Scientist: A glutamine on one strand of our target, a DUF6054 family protein from an uncultured Gemmiger species, lies within reach of both CDR1 and CDR3 of the starting nanobody.

Target sequence: MSCTAIKMNRPSRQDFRELPVNILASFEGKTFAPELVYQELSDVNGVPVFLMVFEKFYLRNSSATAATVQILDSGTEQTATIIGTGGGSGVLNTNYGSHADLTAALAAALAKYGFTKVDV

Starting nanobody: QVQLQESGGGLVQAGGSLRLSCAASGSILDIFPMGWYRQAPGKQRELVAHSYSPDRTYYADSVKGRFTISRDNAKNTVYLQMNSLKPEDTAVYYCNANAKGVGGRFKLYWGQGTQVTVSS

Co-folded model of the target and the binder:
Amino acid sequence: MSCTAIKMNRPSRQDFRELPVNILASFEGKTFAPELVYQELSDVNGVPVFLMVFEKFYLRNSSATAATVQILDSGTEQTATIIGTGGGSGVLNTNYGSHADLTAALAAALAKYGFTKVDV
Amino acid sequence: QVQLQESGGGLVQAGGSLRLSCAASGSILDIFPMGWYRQAPGKQRELVAHSYSPDRTYYADSVKGRFTISRDNAKNTVYLQMNSLKPEDTAVYYCNANAKGVGGRFKLYWGQGTQVTVSS
Repeated sequence: MSCTAIKMNRPSRQDFRELPVNILASFEGKTFAPELVYQELSDVNGVPVFLMVFEKFYLRNSSATAATVQILDSGTEQTATIIGTGGGSGVLNTNYGSHADLTAALAAALAKYGFTKVDV
Repeated sequence: QVQLQESGGGLVQAGGSLRLSCAASGSILDIFPMGWYRQAPGKQRELVAHSYSPDRTYYADSVKGRFTISRDNAKNTVYLQMNSLKPEDTAVYYCNANAKGVGGRFKLYWGQGTQVTVSS
């Protein structure tokens, strides 16, 4: 099972708490869009952290692919981590593109709001 | 499957108060978060307030101290108490819910909007 990881950041902005709604809005009306299945907002000693889990079904693979997005605001930077994994054993070929596709779609949604990729 | 109905808008003089209500109906497993956006003519829709839980509420800087969001979970209803209203608060106010329906997915739902007009 492979794992796709993308890290992105932007300088802290006042619209941090709009991000979960904005990400979901970027997928409205699109066929086979990523779907949000879990979300949580935490505050750890003044640092807000969003955790979201998206799923997407890939008919070609007869499987669901999931990605986790964590976004935190340190006060100077906002950092997003996108981790995509596939479910099945022996998935070297069948889920390979699905992980990259889902994480790329989430990265593109964040990029619309000023996030840029960083080295992982 | 989830519908949002706003009420409570109207015309009010500067310094006055209004209370908006938004009732959610349909097949609802979870609503998280609920909130209010507003859109003035010629402007982009902007966040006013979110309620993630009874103790996790967030406000736009322009309304902090004047607006209070609250929820009645028994009625699946969110309220926005708007005090010390200013002409710049004039907008259509939209209820928004990030709600989990029977299919186990969170989706964005929007109400039709209710007009708030603040005269000086």

What surrounds that glutamine?

Colleague: It is Q39, on the target strand running from E35 to D43, beside a helical surface spanning R17 to A25. Numbering is sequential along each chain, without an antibody scheme. All structures here are models, and the outcomes are predicted from them rather than measured.

Scientist: Take F106W, in the binder's CDR3. F106 lies against target L36 and V37, and its backbone hydrogen-bonds to that of L36. What does a larger ring do?

Colleague: The mutant is far less likely to bind, by the model, and has no reliable placement. Tryptophan's fused rings may fit poorly where the backbones need to meet.

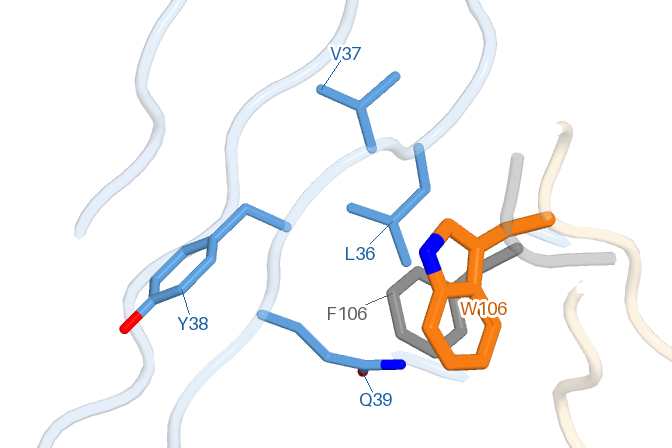
F106W on the parent's pose near target L36, V37, Y38 and Q39, with the old side chain gray, the new one orange and target residues blue. Only one of the repeated predictions is pictured each time, with dashes for its possible hydrogen bonds; the discussion ignores those that don't recur across predictions.

Scientist: In CDR2, R56 hydrogen-bonds to the backbone of target L41. How does R56Y fare?

Colleague: It ranks lower, and its position on the target is uncertain. A stiff tyrosine probably cannot reproduce the bond made by arginine's long, flexible side chain.

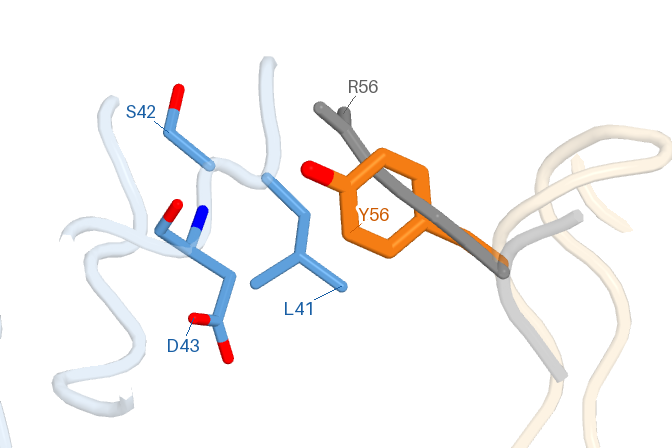
R56Y on the parent's pose, near target L41, S42 and D43.

Scientist: What about F106L, keeping a hydrophobic side chain against target L36 and V37?

Colleague: Predicted binding is much weaker, with no settled pose. Both a smaller and a larger side chain lose ground, which suggests that shape matters here as well as hydrophobicity.

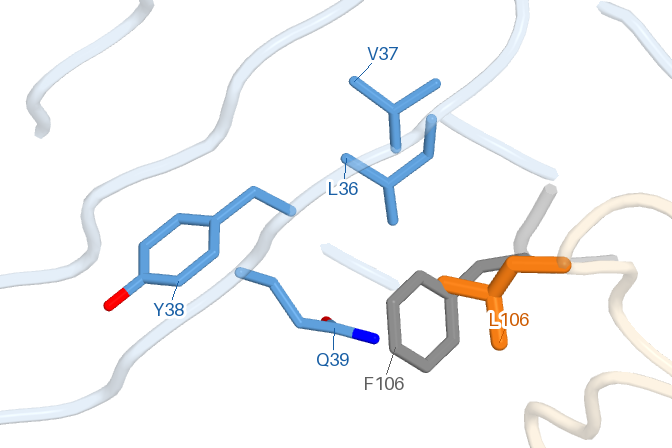
F106L on the parent's pose, near target L36 to Q39.

Scientist: Now P33L, Y58N and L108F together. P33 in CDR1 grazes target Q39, Y58 in CDR2 covers R17 and L41, and L108 in CDR3 rests on V21, L24, A25 and E28.

Colleague: The combination is expected to hurt. No dependable complex emerges. Phenylalanine might crowd the target helix, but the changes cannot be separated.

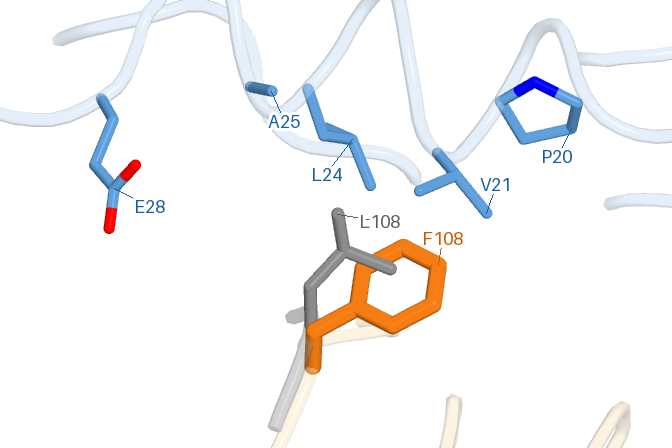
L108F beside target P20, V21, L24, A25 and E28.

Scientist: And Y58S, G104S and F106W? Y58 meets target R17 and L41, G104 in CDR3 brushes V37, and F106 sits on L36 and V37.

Colleague: This mutant ranks far lower and has no clear docking position. F106W is very costly alone, so we learn little about either serine.

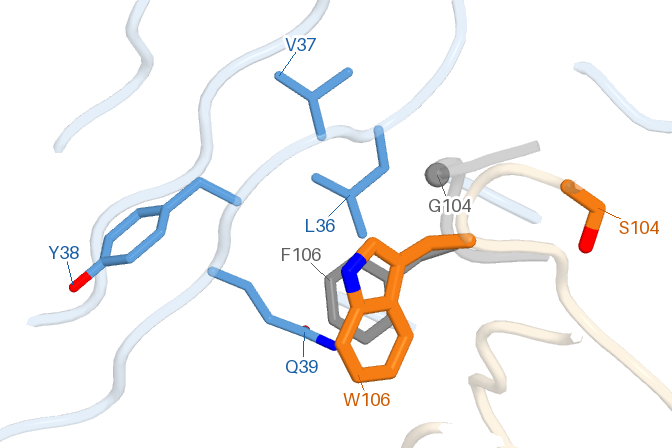
F106W and G104S near target L36 to Q39.

Scientist: Suppose F106W, at that same strand contact, comes with F32T and N96I. F32 in CDR1 leans on target Q39 and bonds to it through its backbone, while N96 in CDR3 only skims V21.

Colleague: The modelled interface deteriorates sharply, leaving no trustworthy contacts. The tryptophan could account for that, and the other changes do not rescue it.

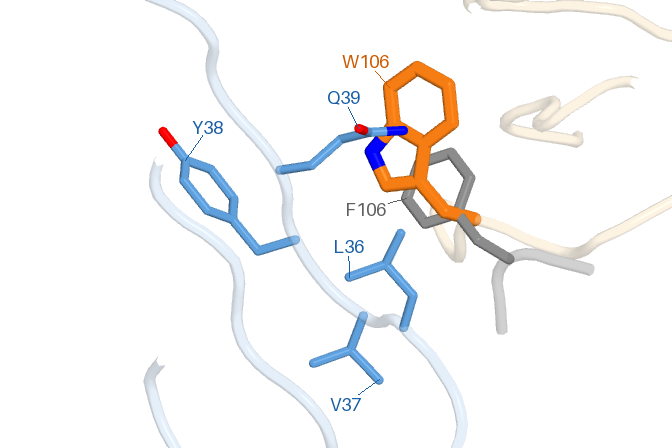
F106W in this combination, near target L36 to Q39.

Scientist: What of F32W, Y58F and L108F? The old residues touch target Q39, the R17 and L41 pair, and the patch around V21, respectively.

Colleague: Predicted binding is far weaker, and the pose is unresolved. Added bulk at 32 or 108 might be responsible, as might the lost hydroxyl at 58.

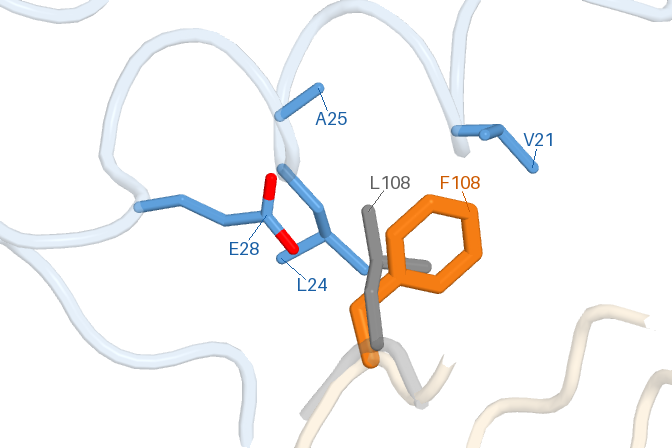
L108F on the parent's pose, near target V21, L24, A25 and E28.

Scientist: H50 in CDR2 has only glancing contact with target R17 and V21. How about H50V?

Colleague: It is less likely to bind, by the model, and cannot be placed with confidence. Such light contacts don't explain the loss. Perhaps histidine supports neighbouring binder side chains.

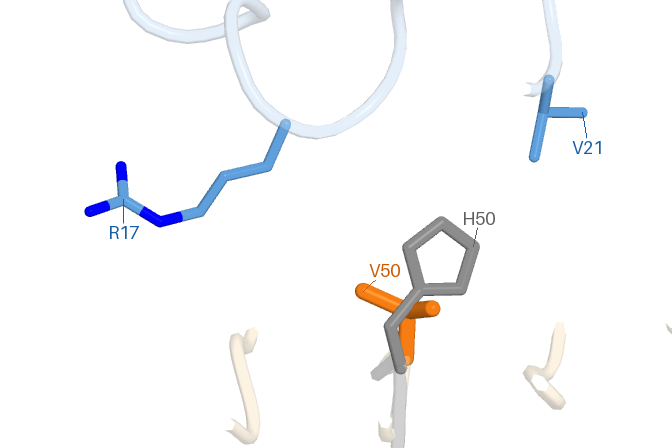
H50V near target R17 and V21.

Scientist: Consider R56L, R105I and F106M. R56 bonds to the target's L41 backbone, and F106 lies on L36 and V37. R105 in CDR3 rests on E35 and V37 and forms salt bridges with E35 and E55.

Colleague: These changes are expected to hurt badly, and the model finds no convincing arrangement. Leucine and isoleucine cannot supply arginine's hydrogen bonds or charge, and methionine has no ring. Any of those losses could contribute.

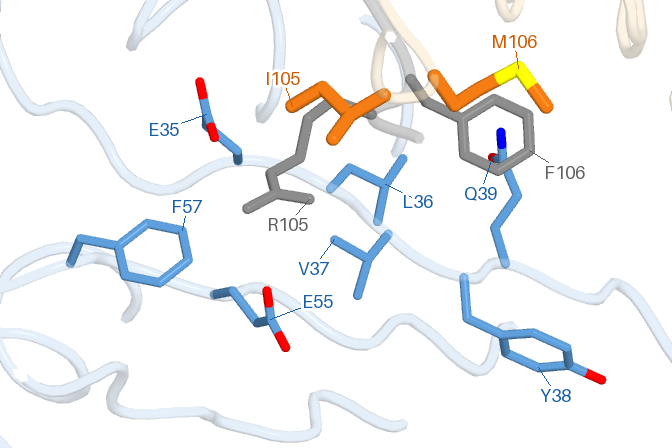
F106M and R105I on the parent's pose, near target E35 to Q39, E55 and F57.

Scientist: G104 hardly meets target V37. What happens with G104P?

Colleague: The mutant ranks lower, with its placement in doubt. Proline restricts the backbone, so it may disturb the loop that presents the binder's R105 and F106.

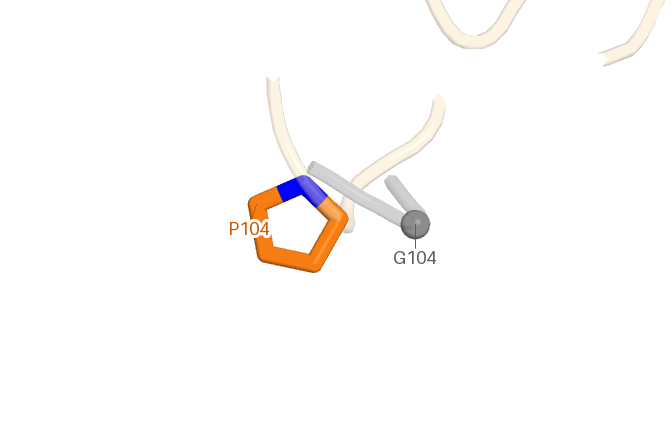
G104P, with no target residue close enough to be drawn.

Scientist: How do D55E, Y58N and F106Y do together? D55 in CDR2 has no lasting target contact, Y58 covers R17 and L41, and F106 lies on L36 and V37.

Colleague: The modelled interface improves, and this mutant becomes the parent. Binder Y106 keeps the backbone bond and the earlier packing, and also reaches target Y38 and Q39. N58 retains R17 but gives up L41, while the binder's E55 still has no steady partner. Tyrosine plausibly preserves phenylalanine's fit while covering more of the strand, though no change here is isolated.

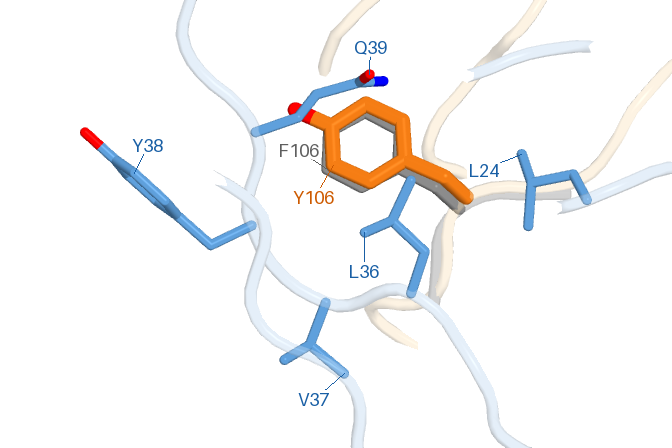
F106Y near target L24 and L36 to Q39.

Scientist: From that parent, take Y52S, R105H and Y106V. Y52 in CDR2 now bonds to the target's R17 backbone and lies against R17, L41 and F50. R105 pairs with target E35 and E55, and Y106 spans L36 to Q39.

Colleague: It is much less likely to bind, by the model, and no firm pose remains. Losing both aromatic rings and a dependable positive charge probably strips away too much, but their shares are unknown.

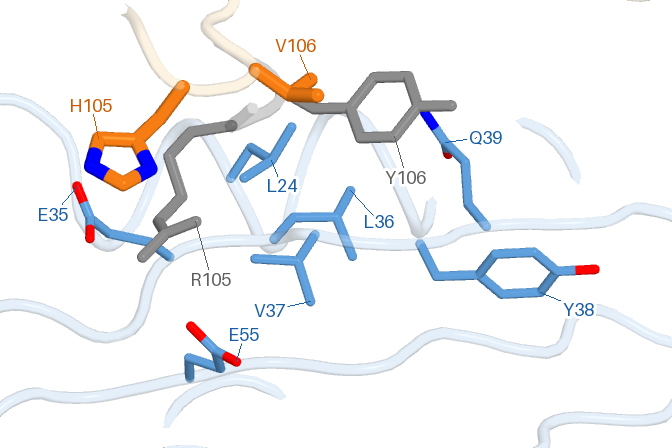
Y106V and R105H on the parent's pose, near target L24, E35 to Q39 and E55.

Scientist: What about R56Y, G104E and L108I? R56 both bonds to and rests on target L41, G104 grazes L36 and V37, and L108 covers V21, L24 and A25.

Colleague: The ranking falls steeply, without a credible complex. R56Y hurts on its own in the starting design. The new glutamate might also be repelled by the target's nearby acidic residues, though that is speculation.

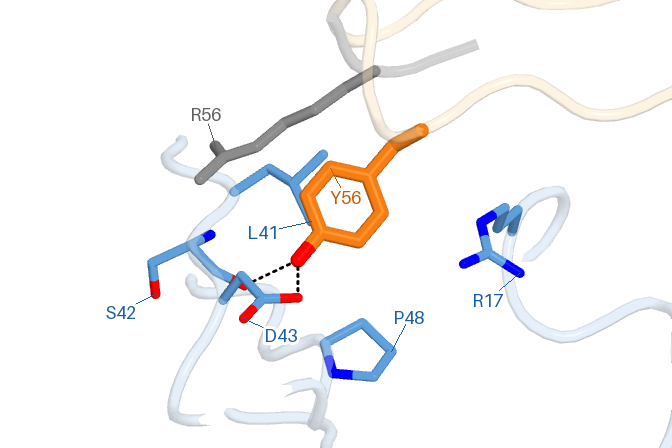
R56Y near target R17, L41, S42, D43 and P48.

Scientist: And R56I alone, at that hydrogen bond and side-chain contact with target L41?

Colleague: Predicted binding is weaker. Isoleucine still rests against L41, but the hydrogen bond is gone. Together with the tyrosine result, this suggests that arginine's reach to the backbone adds something packing does not replace.

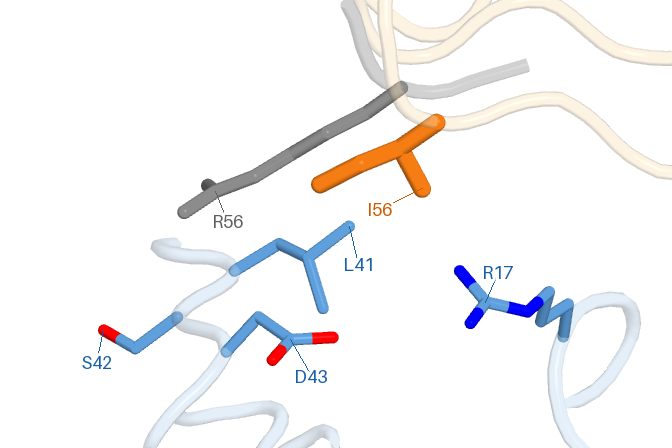
R56I near target R17, L41, S42 and D43.

Scientist: Suppose R56I joins G104S and Y106W. The parent's R56 holds target L41, G104 brushes L36 and V37, and Y106 runs along L36 to Q39.

Colleague: The modelled interface deteriorates greatly. I56 only packs against L41, and S104 has no steady contact. W106 keeps the backbone bond and touches L36, V37 and Q39, but not Y38. Elsewhere, binder K100 loses its hydrogen bond to the target's V37 backbone, while framework W110 gains one to target E28. CDR3 may be sitting differently, which would fit tryptophan's other poor showings at 106, though the serine could contribute.

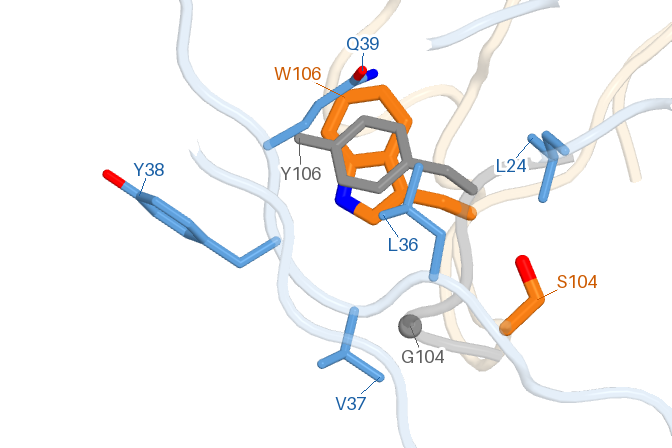
Y106W and G104S near target L24 and L36 to Q39.

Scientist: L108 sits on the target's helical V21, L24 and A25. What does L108I do by itself?

Colleague: It ranks far lower, and the model cannot settle on a pose. Isoleucine is the same size but branches closer to the backbone, which may spoil the fit or the loop's shape. Both mutants with phenylalanine here also lose ground, albeit alongside other changes.

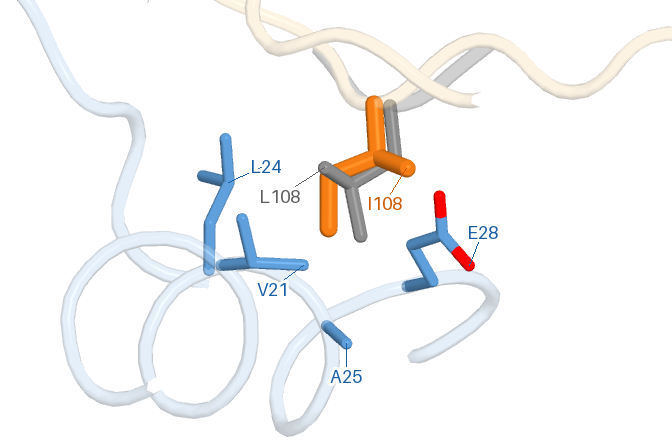
L108I near target V21, L24, A25 and E28.

Scientist: In this parent, P33 rests against target V21. How does P33V fare?

Colleague: It is expected to help, and it is carried forward. V33 itself only skims V21, but the neighbouring binder F32 gains contact with target P20. Removing proline's constraint may let CDR1 seat that ring better. The earlier P33L comes with other changes, so it cannot tell us whether leucine would do the same.

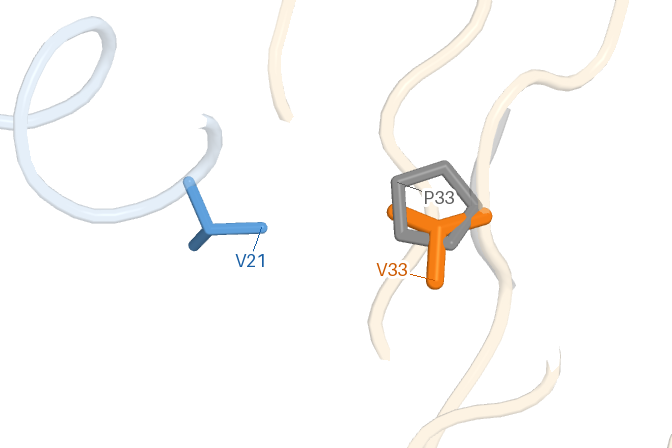
P33V beside target V21.

Scientist: Which design is best overall?

Colleague: That one, carrying P33V, D55E, Y58N and F106Y. It ranks far above the start, although its predicted interface is only moderately confident.

Final nanobody: QVQLQESGGGLVQAGGSLRLSCAASGSILDIFVMGWYRQAPGKQRELVAHSYSPERTNYADSVKGRFTISRDNAKNTVYLQMNSLKPEDTAVYYCNANAKGVGGRYKLYWGQGTQVTVSS

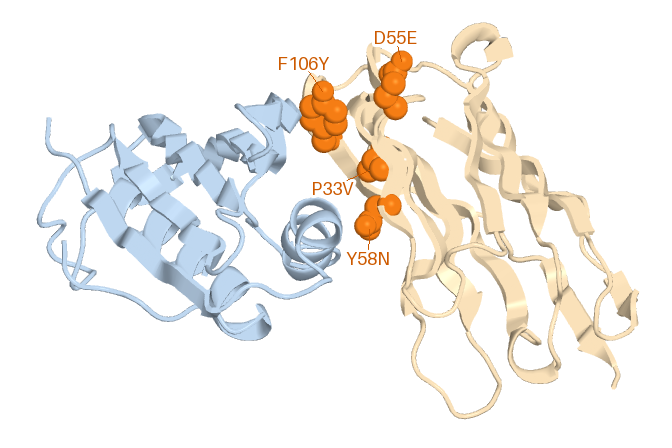
The whole final complex, with the target pale blue, the binder pale orange and side chains that differ from the start as orange spheres.

Scientist: So what does this target want from a binder?

Colleague: Along the target strand, the predictions favor a single aromatic ring at binder position 106, tyrosine in the best design, with its backbone bonded to L36. Around it, binder N98 bonds to Q39, K100 bonds to the V37 backbone, and R105 offers a positive charge to target E35 and E55, though none of these is tested alone.

Toward target L41 and F50, the best model uses the rings of binder F32 and Y52, with arginine at 56 reaching the L41 backbone. Against the target helix, the predictions favor leucine at 108, histidine over valine at 50, and valine over proline at 33.

They argue against tryptophan or leucine at 106, isoleucine at 108, tyrosine or isoleucine at 56, and proline at 104. Side-chain shape and the ability to reach the target's backbone appear to count for more than added hydrophobic bulk.